The starting design is a 67-residue minibinder that sets a helix and a strand against Repetin from Actinomadura, or what may be one domain of it. Every structure and every change in binding described here comes from computation, with nothing measured at the bench.

The target sequence is: MLMALAPALARDPGPAIPRAAHQGQDAPQIRQSVRGTAGYVSPPESGYPGDRIQFRFDARNVFKPDGVKSSGTFHVWHFTKDGRTGAEFTGRVTCLLASGDHATVTGRITRAVVGTVPKDPRVAFTVVGNGSANRIGYAGGQWGWSDVADCLGPVPFAPIGFGRFAVDPAGM

The binder starts as: MEKLLKKIKEKLGDRITEEDLEKIKLALQHHKAIMFFLFKSKKPGVRVQAEEKPDGSVEVIVNEIKL

A model of the two together, with the target as the first chain:
Amino acid sequence: MLMALAPALARDPGPAIPRAAHQGQDAPQIRQSVRGTAGYVSPPESGYPGDRIQFRFDARNVFKPDGVKSSGTFHVWHFTKDGRTGAEFTGRVTCLLASGDHATVTGRITRAVVGTVPKDPRVAFTVVGNGSANRIGYAGGQWGWSDVADCLGPVPFAPIGFGRFAVDPAGM
Amino acid sequence: MEKLLKKIKEKLGDRITEEDLEKIKLALQHHKAIMFFLFKSKKPGVRVQAEEKPDGSVEVIVNEIKL
Repeated sequence: MLMALAPALARDPGPAIPRAAHQGQDAPQIRQSVRGTAGYVSPPESGYPGDRIQFRFDARNVFKPDGVKSSGTFHVWHFTKDGRTGAEFTGRVTCLLASGDHATVTGRITRAVVGTVPKDPRVAFTVVGNGSANRIGYAGGQWGWSDVADCLGPVPFAPIGFGRFAVDPAGM
Repeated sequence: MEKLLKKIKEKLGDRITEEDLEKIKLALQHHKAIMFFLFKSKKPGVRVQAEEKPDGSVEVIVNEIKL
């Protein structure tokens, strides 16, 4: 019985995807997300009382035990209290991890619509989403914090006053 | 800060490296309360909140991430 001779005729002329191969994924990948647009009005004790700070996330990951692959975008607006845009920037997500209603979203600024991309473009966001009491935290070279690490940021220190964030921890 | 870092090390054990601690130390120079994820160990990942309160007391909350 010389089984080495049988494969010469088994060459597929094109891709054949058996039904079992498509359905044969035994371990579903865990996919988390943070989405939404929300913000707050800076409180009287801040350096910019009355200004509106607004955040949009469209962030996702594929979670694996040996690492996470994250993608998506973030967008930040700073509106002065007279309605002008004082700063506005966008960027790409480098790390998203979520558990329950909490998430850390870190990334890099890639474009300044108003202002300039900082020399250290790294940013960190933290989010409490889903419920009625959303919160946001943020840090990065734009705000004097250098050496931002993936998925590490300040606690979500600011209560959200408008909009909401949707956090899908995918059961985590 | 040193009290908070000691408690972080106690709570996290072998989940945390010296490189992680250096990043945490840098963050704590800017903020009294931080949140981060650790996922580098063979153990389940964790979400950590660490705070030095105005009275000098410290709090470290560790939530395991379920898979």

The binder's first strand runs along a target loop, with A33, M35 and F37 making backbone hydrogen bonds to target V155, G153 and C151, respectively. The ring of F37 also rests on a largely nonpolar patch formed by target L97, A98, A103 and T104. Binder A27 and H30, on the second helix, join H31 in the following loop to gather around target W145, while binder F39 and the tail reach toward target F63 and M172. Each mutant is made from the best design so far, the working design, and compared with it.

Which binds more strongly, the starting design or a mutant carrying H31K and M35D? The starting design, by a wide predicted margin. In the binder's loop, K31 keeps target W145 but loses P154. On the strand, D35 retains methionine's neighbours and adds a hydrogen bond to target H102. A charge beside target V155 may cost more than that bond returns, but the mutations cannot be judged separately.

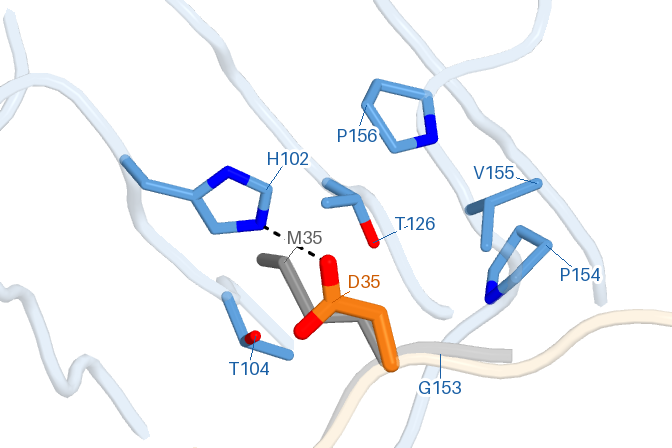
M35D among target H102, T126 and V155, with the old side chain gray, the new one orange and target residues blue. These views use one predicted model apiece and draw its polar contacts as dashes; the discussion ignores those that don't recur across predictions.

Is K23F a neutral change for binding? No, it is predicted to be very harmful. Lysine at this helix position leans on target A149, and phenylalanine does the same, so the contacts leave the loss unexplained.

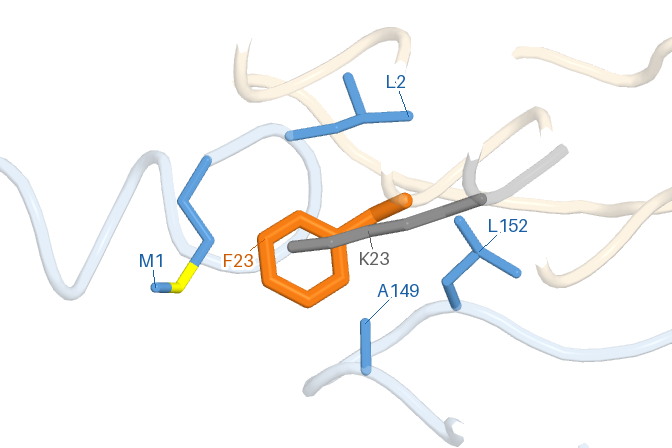
K23F near target A149 and L152.

What happens to binding with H30G and R47H? It falls sharply in the prediction, and the mutant cannot be reliably placed. In the working design, H30 touches target W145, and R47, on the second strand, touches target H102. Glycine removes a side chain and tends to loosen helices, while histidine has less reach than arginine; either could matter.

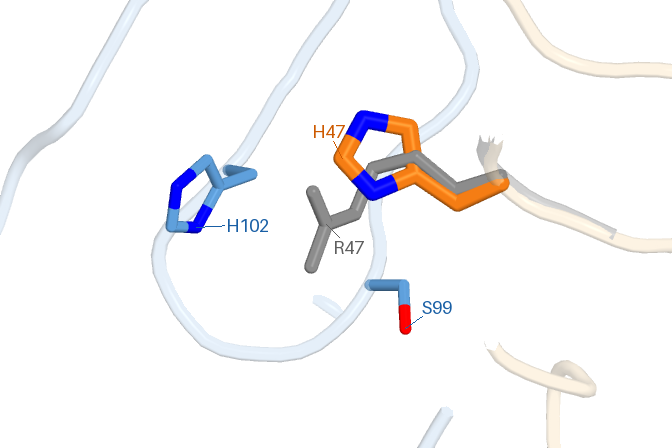
R47H overlaid on the working design's pose, by target S99 and H102.

How does H31L rank against the working design? The working design is expected to bind far more strongly. Histidine lies against target W145 and P154, whereas leucine leaves the binder's position uncertain. A greasy side chain is apparently not enough for this loop position, despite its nonpolar neighbours.

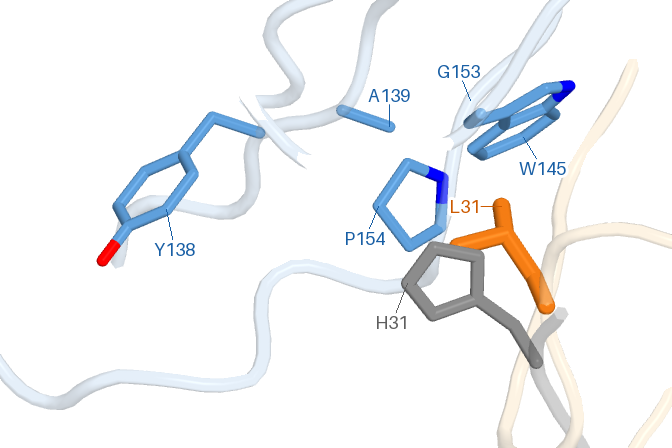
H31L overlaid on the working design's pose, by target W145 and P154.

Do K23T and F37L together leave binding unchanged? No, predicted binding is much weaker, with no dependable arrangement of the complex. Threonine, a poor helix former, replaces the lysine beside target A149, and leucine replaces the ring on the target's L97 patch. The blame could lie with either or both.

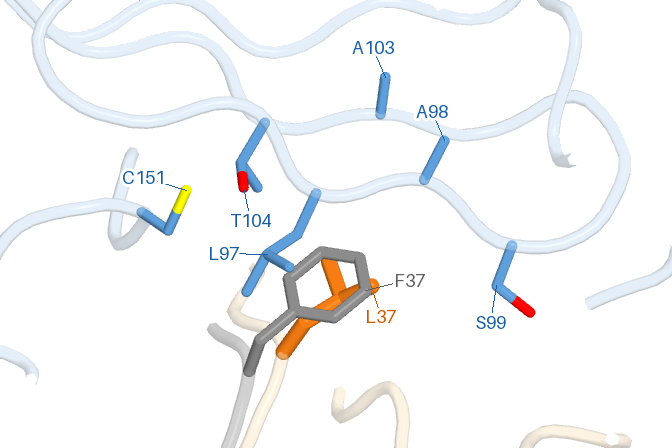
F37L with target L97, A98, A103 and T104.

What is the outcome of A27R? A reduction in predicted binding. The small helix alanine sits against target W145. Arginine reaches instead to target D147, V148, A149 and L152, hydrogen bonding to the backbone of D147 and V148, and binder K23 loses target A149. The new contacts seem a poor trade for a close fit against the tryptophan.

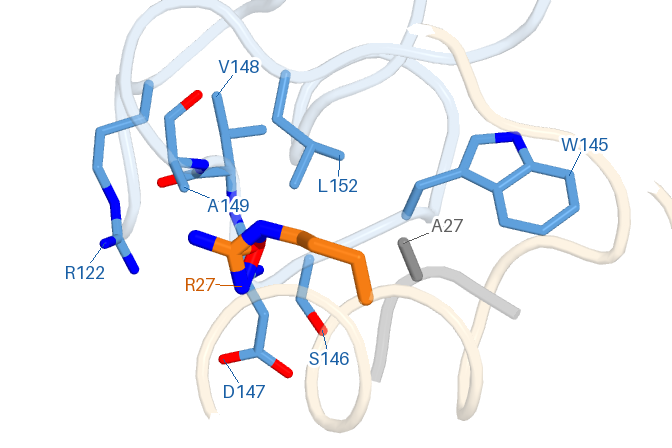
A27R with target W145, D147, V148, A149 and L152.

Between F37P and the working design, which holds the target better? The working design, according to the prediction. Proline still touches target C151 but gives up L97, A98, A103 and T104, and the backbone hydrogen bond to C151 disappears. That fits a compact residue with no backbone NH to donate. New contacts elsewhere, such as binder R47 on target L97, do not appear to compensate.

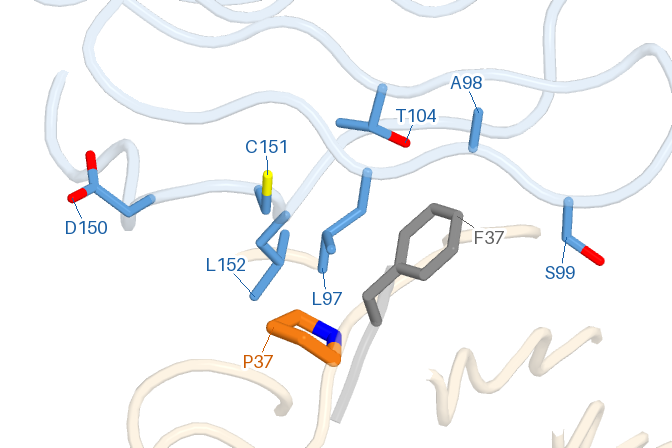
F37P with target L97, T104, C151 and L152.

Is the pairing of F37I and F39R neutral? No, it is strongly detrimental to computed binding. I37 keeps target L97 and A98 but loses A103, T104 and C151. In the next binder loop, R39 stays on target F63 and adds L97. Both poorer coverage of the patch and a charge on nonpolar surface are plausible causes.

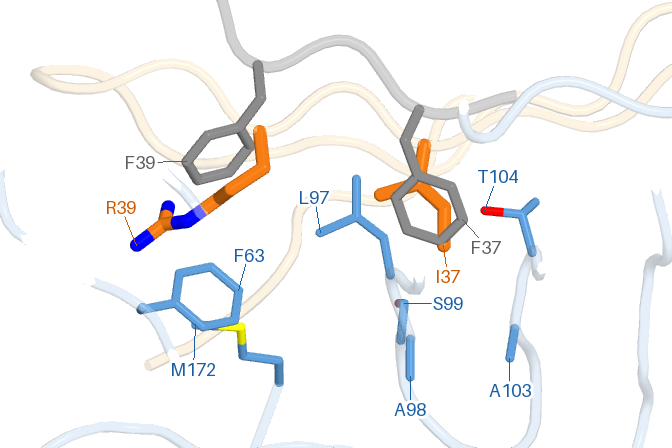
F37I and F39R with target F63, L97, A98 and T104.

What does H31N do to binding? It brings a predicted improvement, and this mutant becomes the working design. Asparagine keeps target W145 and lets go of P154, while neighbouring binder H30 gains hydrogen bonds to the side chain and backbone of target S146. Given the leucine result, a compact polar residue may suit this turn out of the helix, perhaps by helping H30 settle.

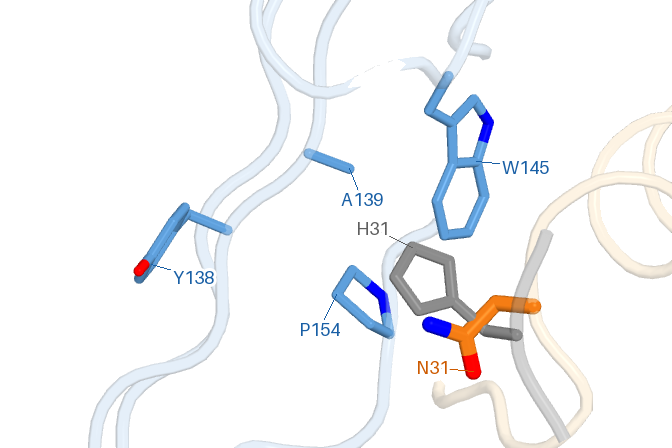
H31N with target Y138, A139, W145 and P154.

Which is the stronger binder, this working design or its mutant with I34E and F39Y? The working design is predicted to be far stronger, and the mutant has no trustworthy placement. Before the change, strand residue I34 touches target L152, and binder F39 lies among target F63, L97 and M172. Both mutations bring polar groups to nonpolar contacts, so either might be responsible.

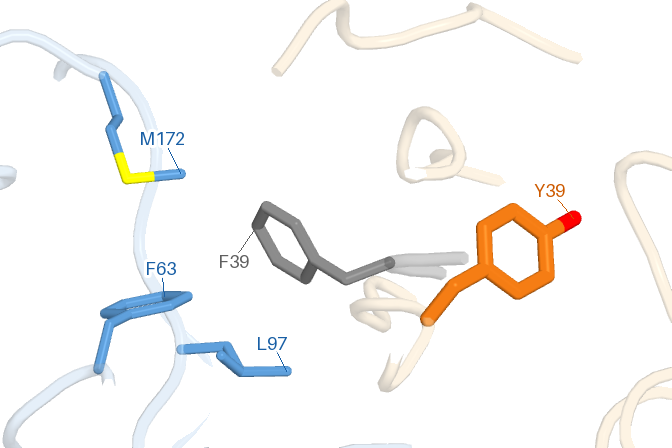
F39Y overlaid on the working design's pose, by target F63, L97 and M172.

Is L26K neutral as far as binding goes? Yes, the prediction is about level, and the mutation is not kept. Leucine on the helix only grazes target D147, whereas lysine forms a salt bridge with it. Water competes well for charges at an interface's edge, which may be why the pairing adds so little.

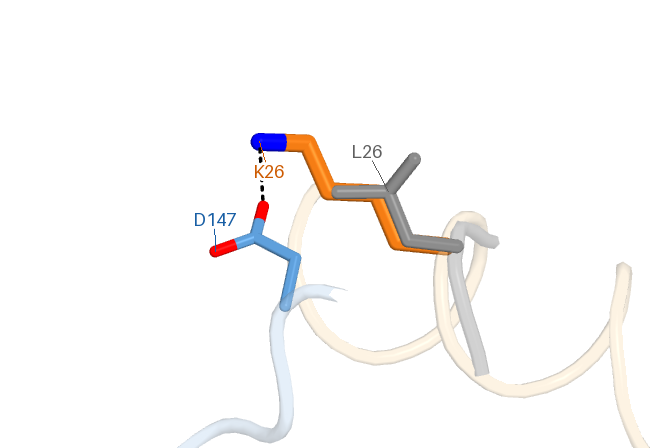
L26K beside target D147.

How does binding respond to A27S? It is predicted to weaken. Alanine's contact with target W145 gives way to serine's faint one with target L152, the binder shifts, and its H30 loses hydrogen bonds to the backbone of target G144 and S146. Together with arginine, this suggests that position 27 should be both small and nonpolar.

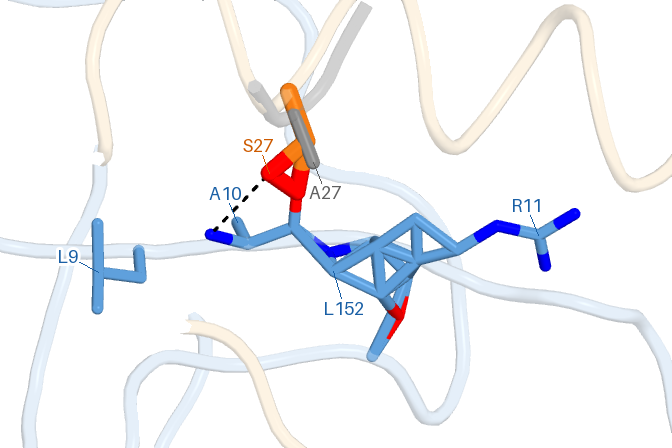
A27S near target L9, A10, R11 and L152, with the earlier binder overlaid on the mutant's pose.

Set F37V beside the working design: which binds more tightly? The working design, and the computed gap is large. Phenylalanine spans target L97, A98, S99, A103 and T104, while valine reaches only L97. Valine is normally comfortable in a strand, so its short reach is the likelier problem.

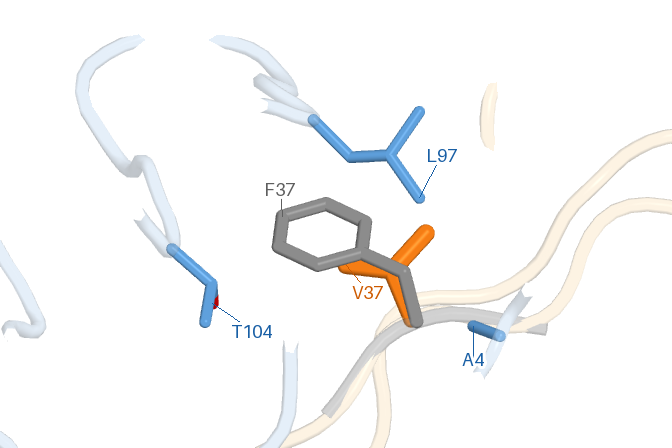
F37V near target A4, L97 and T104, with the earlier binder overlaid on the mutant's pose.

Can L26Y and M35L be made without affecting binding? No, modelled binding drops steeply, and the docking becomes uncertain. Binder L26 only brushes target D147, but M35 fits among target H102, T126 and V155. Branched leucine may fit there less well than flexible methionine, though the bulky tyrosine on the helix cannot be excused.

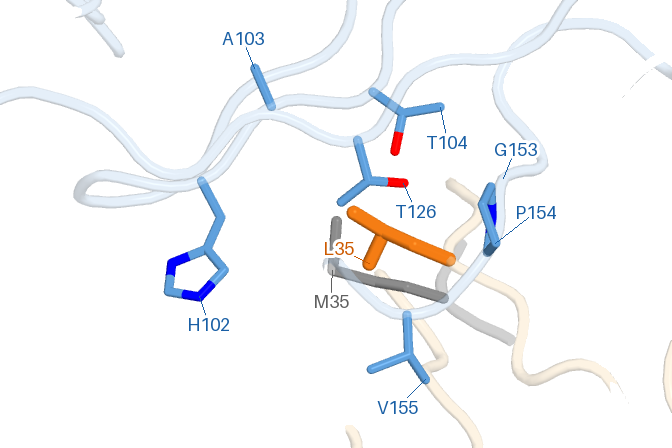
M35L with target H102, T126, G153 and V155.

What comes of combining I34R and L67V? A large predicted loss, with no convincing position for the binder. In the working design, I34 rests on target L152, and the terminal L67 skims target G171 and M172. A charge in place of the strand's nonpolar contact is a reasonable suspect, but this mutant does not isolate it.

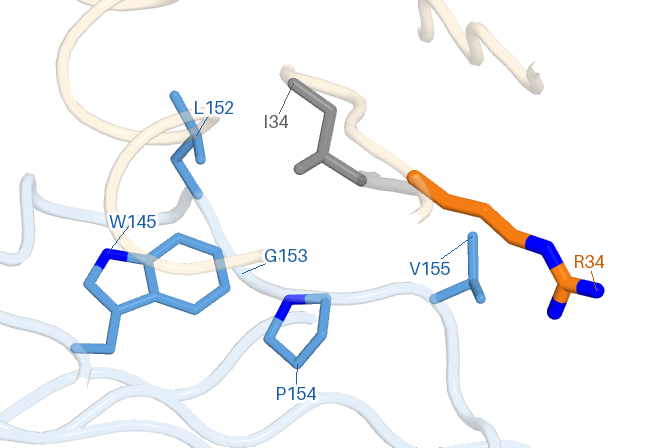
I34R overlaid on the working design's pose, by target W145, L152 and P154.

How does a mutant with F37K and I65Y compare with the working design? It is expected to bind far more weakly, and its placement is unresolved. Lysine would put a charge on the target's L97 patch where the ring lies, while tyrosine enlarges a tail residue that meets target S99 and M172. Either could upset the fit.

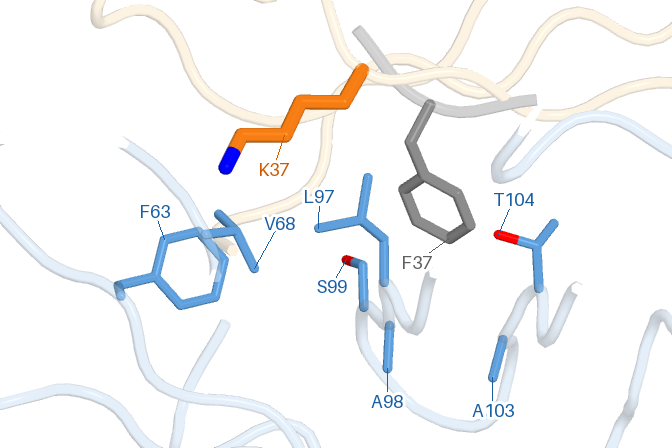
F37K overlaid on the working design's pose, by target L97, A98, A103 and T104.

Is S41R a neutral mutation? Yes, predicted binding hardly moves, and serine stays. Neither side chain at this loop position makes lasting contact with the target. Binder H30 does lose its hydrogen bond to the backbone of target S146, which suggests that this particular bond is dispensable.

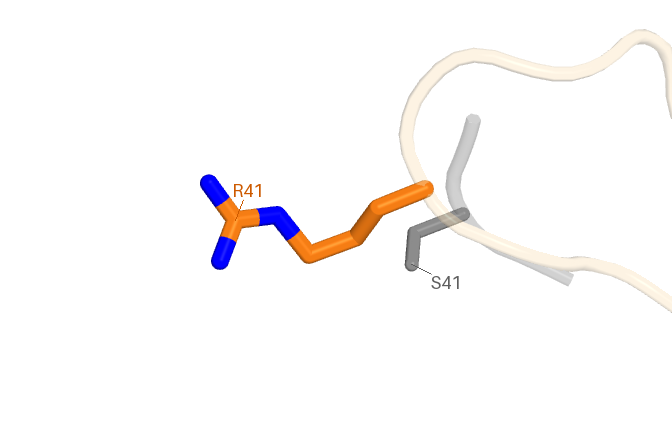
S41R on the binder, with no target residue near enough to draw.

What is the effect of L26M with F37W? Predicted binding improves, and both mutations enter the working design. W37 covers the same patch as phenylalanine, adds target C151 and hydrogen bonds to target T104, while M26 gives up leucine's glancing contact with target D147. Elsewhere, binder A27 gains target L152 and binder M35 loses target V155. Tryptophan's broader ring and its NH offer a natural explanation, but neither mutation is tested alone.

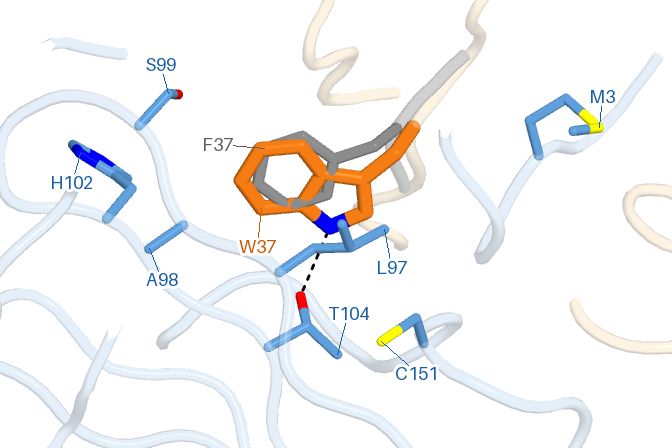
F37W near target L97, S99, T104 and C151, with the earlier binder overlaid on the mutant's pose.

Which binds more strongly, I34E or the working design? The working design, by far, in the prediction. Binder I34 now lies against target W145, and with glutamate no reliable complex emerges. This strand position seems to resist charge, in line with the earlier double mutants carrying glutamate or arginine here.

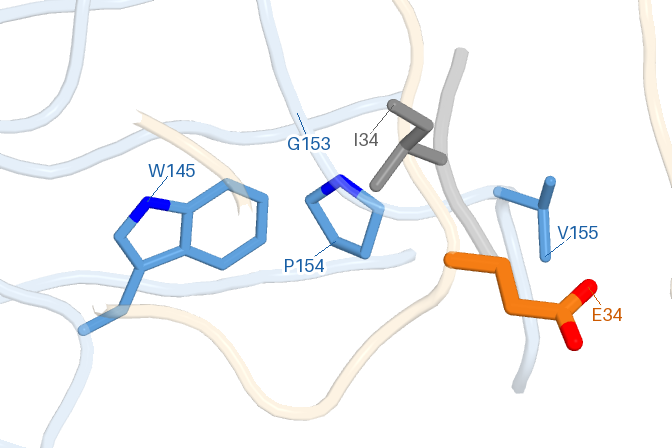
I34E overlaid on the working design's pose, by target W145, P154 and V155.

The best design overall carries L26M, H31N and F37W. It is predicted to bind far better than the start, and its interface is modelled with confidence.

Its sequence is: MEKLLKKIKEKLGDRITEEDLEKIKMALQHNKAIMFWLFKSKKPGVRVQAEEKPDGSVEVIVNEIKL

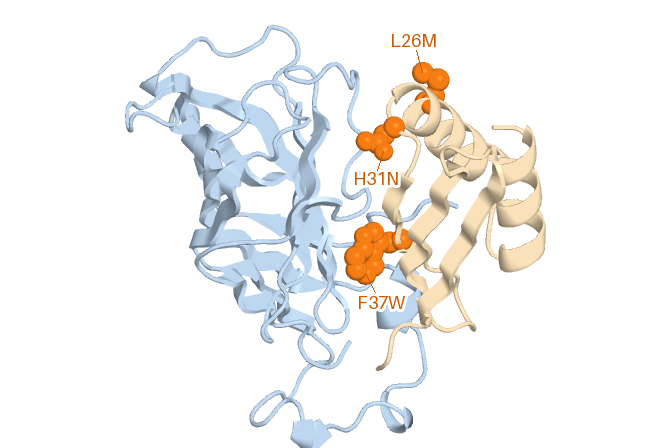
The final complex, with the target pale blue, the binder pale orange, and the side chains from L26M, H31N and F37W as orange spheres.

What, then, does this target want from a binder? The predictions favor a strand whose backbone pairs with target G153 and V155 through binder positions 35 and 33, and which lays a large aromatic side chain from position 37 across the target patch around L97 and T104. Tryptophan fills that role in the best design, and every mutant with a smaller or charged residue there fares worse. Binder I34 is best kept nonpolar. Binder M35, against target T126, and F39, against target F63, L97 and M172, also look worth keeping, although their replacements come only in pairs.

Around target W145, the predictions favor a small nonpolar residue at binder position 27 and a compact polar one, asparagine, at 31, with H30 retained alongside. They discourage arginine or serine at 27, leucine at 31 and, for unclear reasons, phenylalanine at 23. Charge is tolerated at binder positions 26 and 41 but brings no computed gain. Extra hydrogen bonds and salt bridges are not enough in themselves: the favored designs keep a close fit on both the target's W145 and its L97 patch.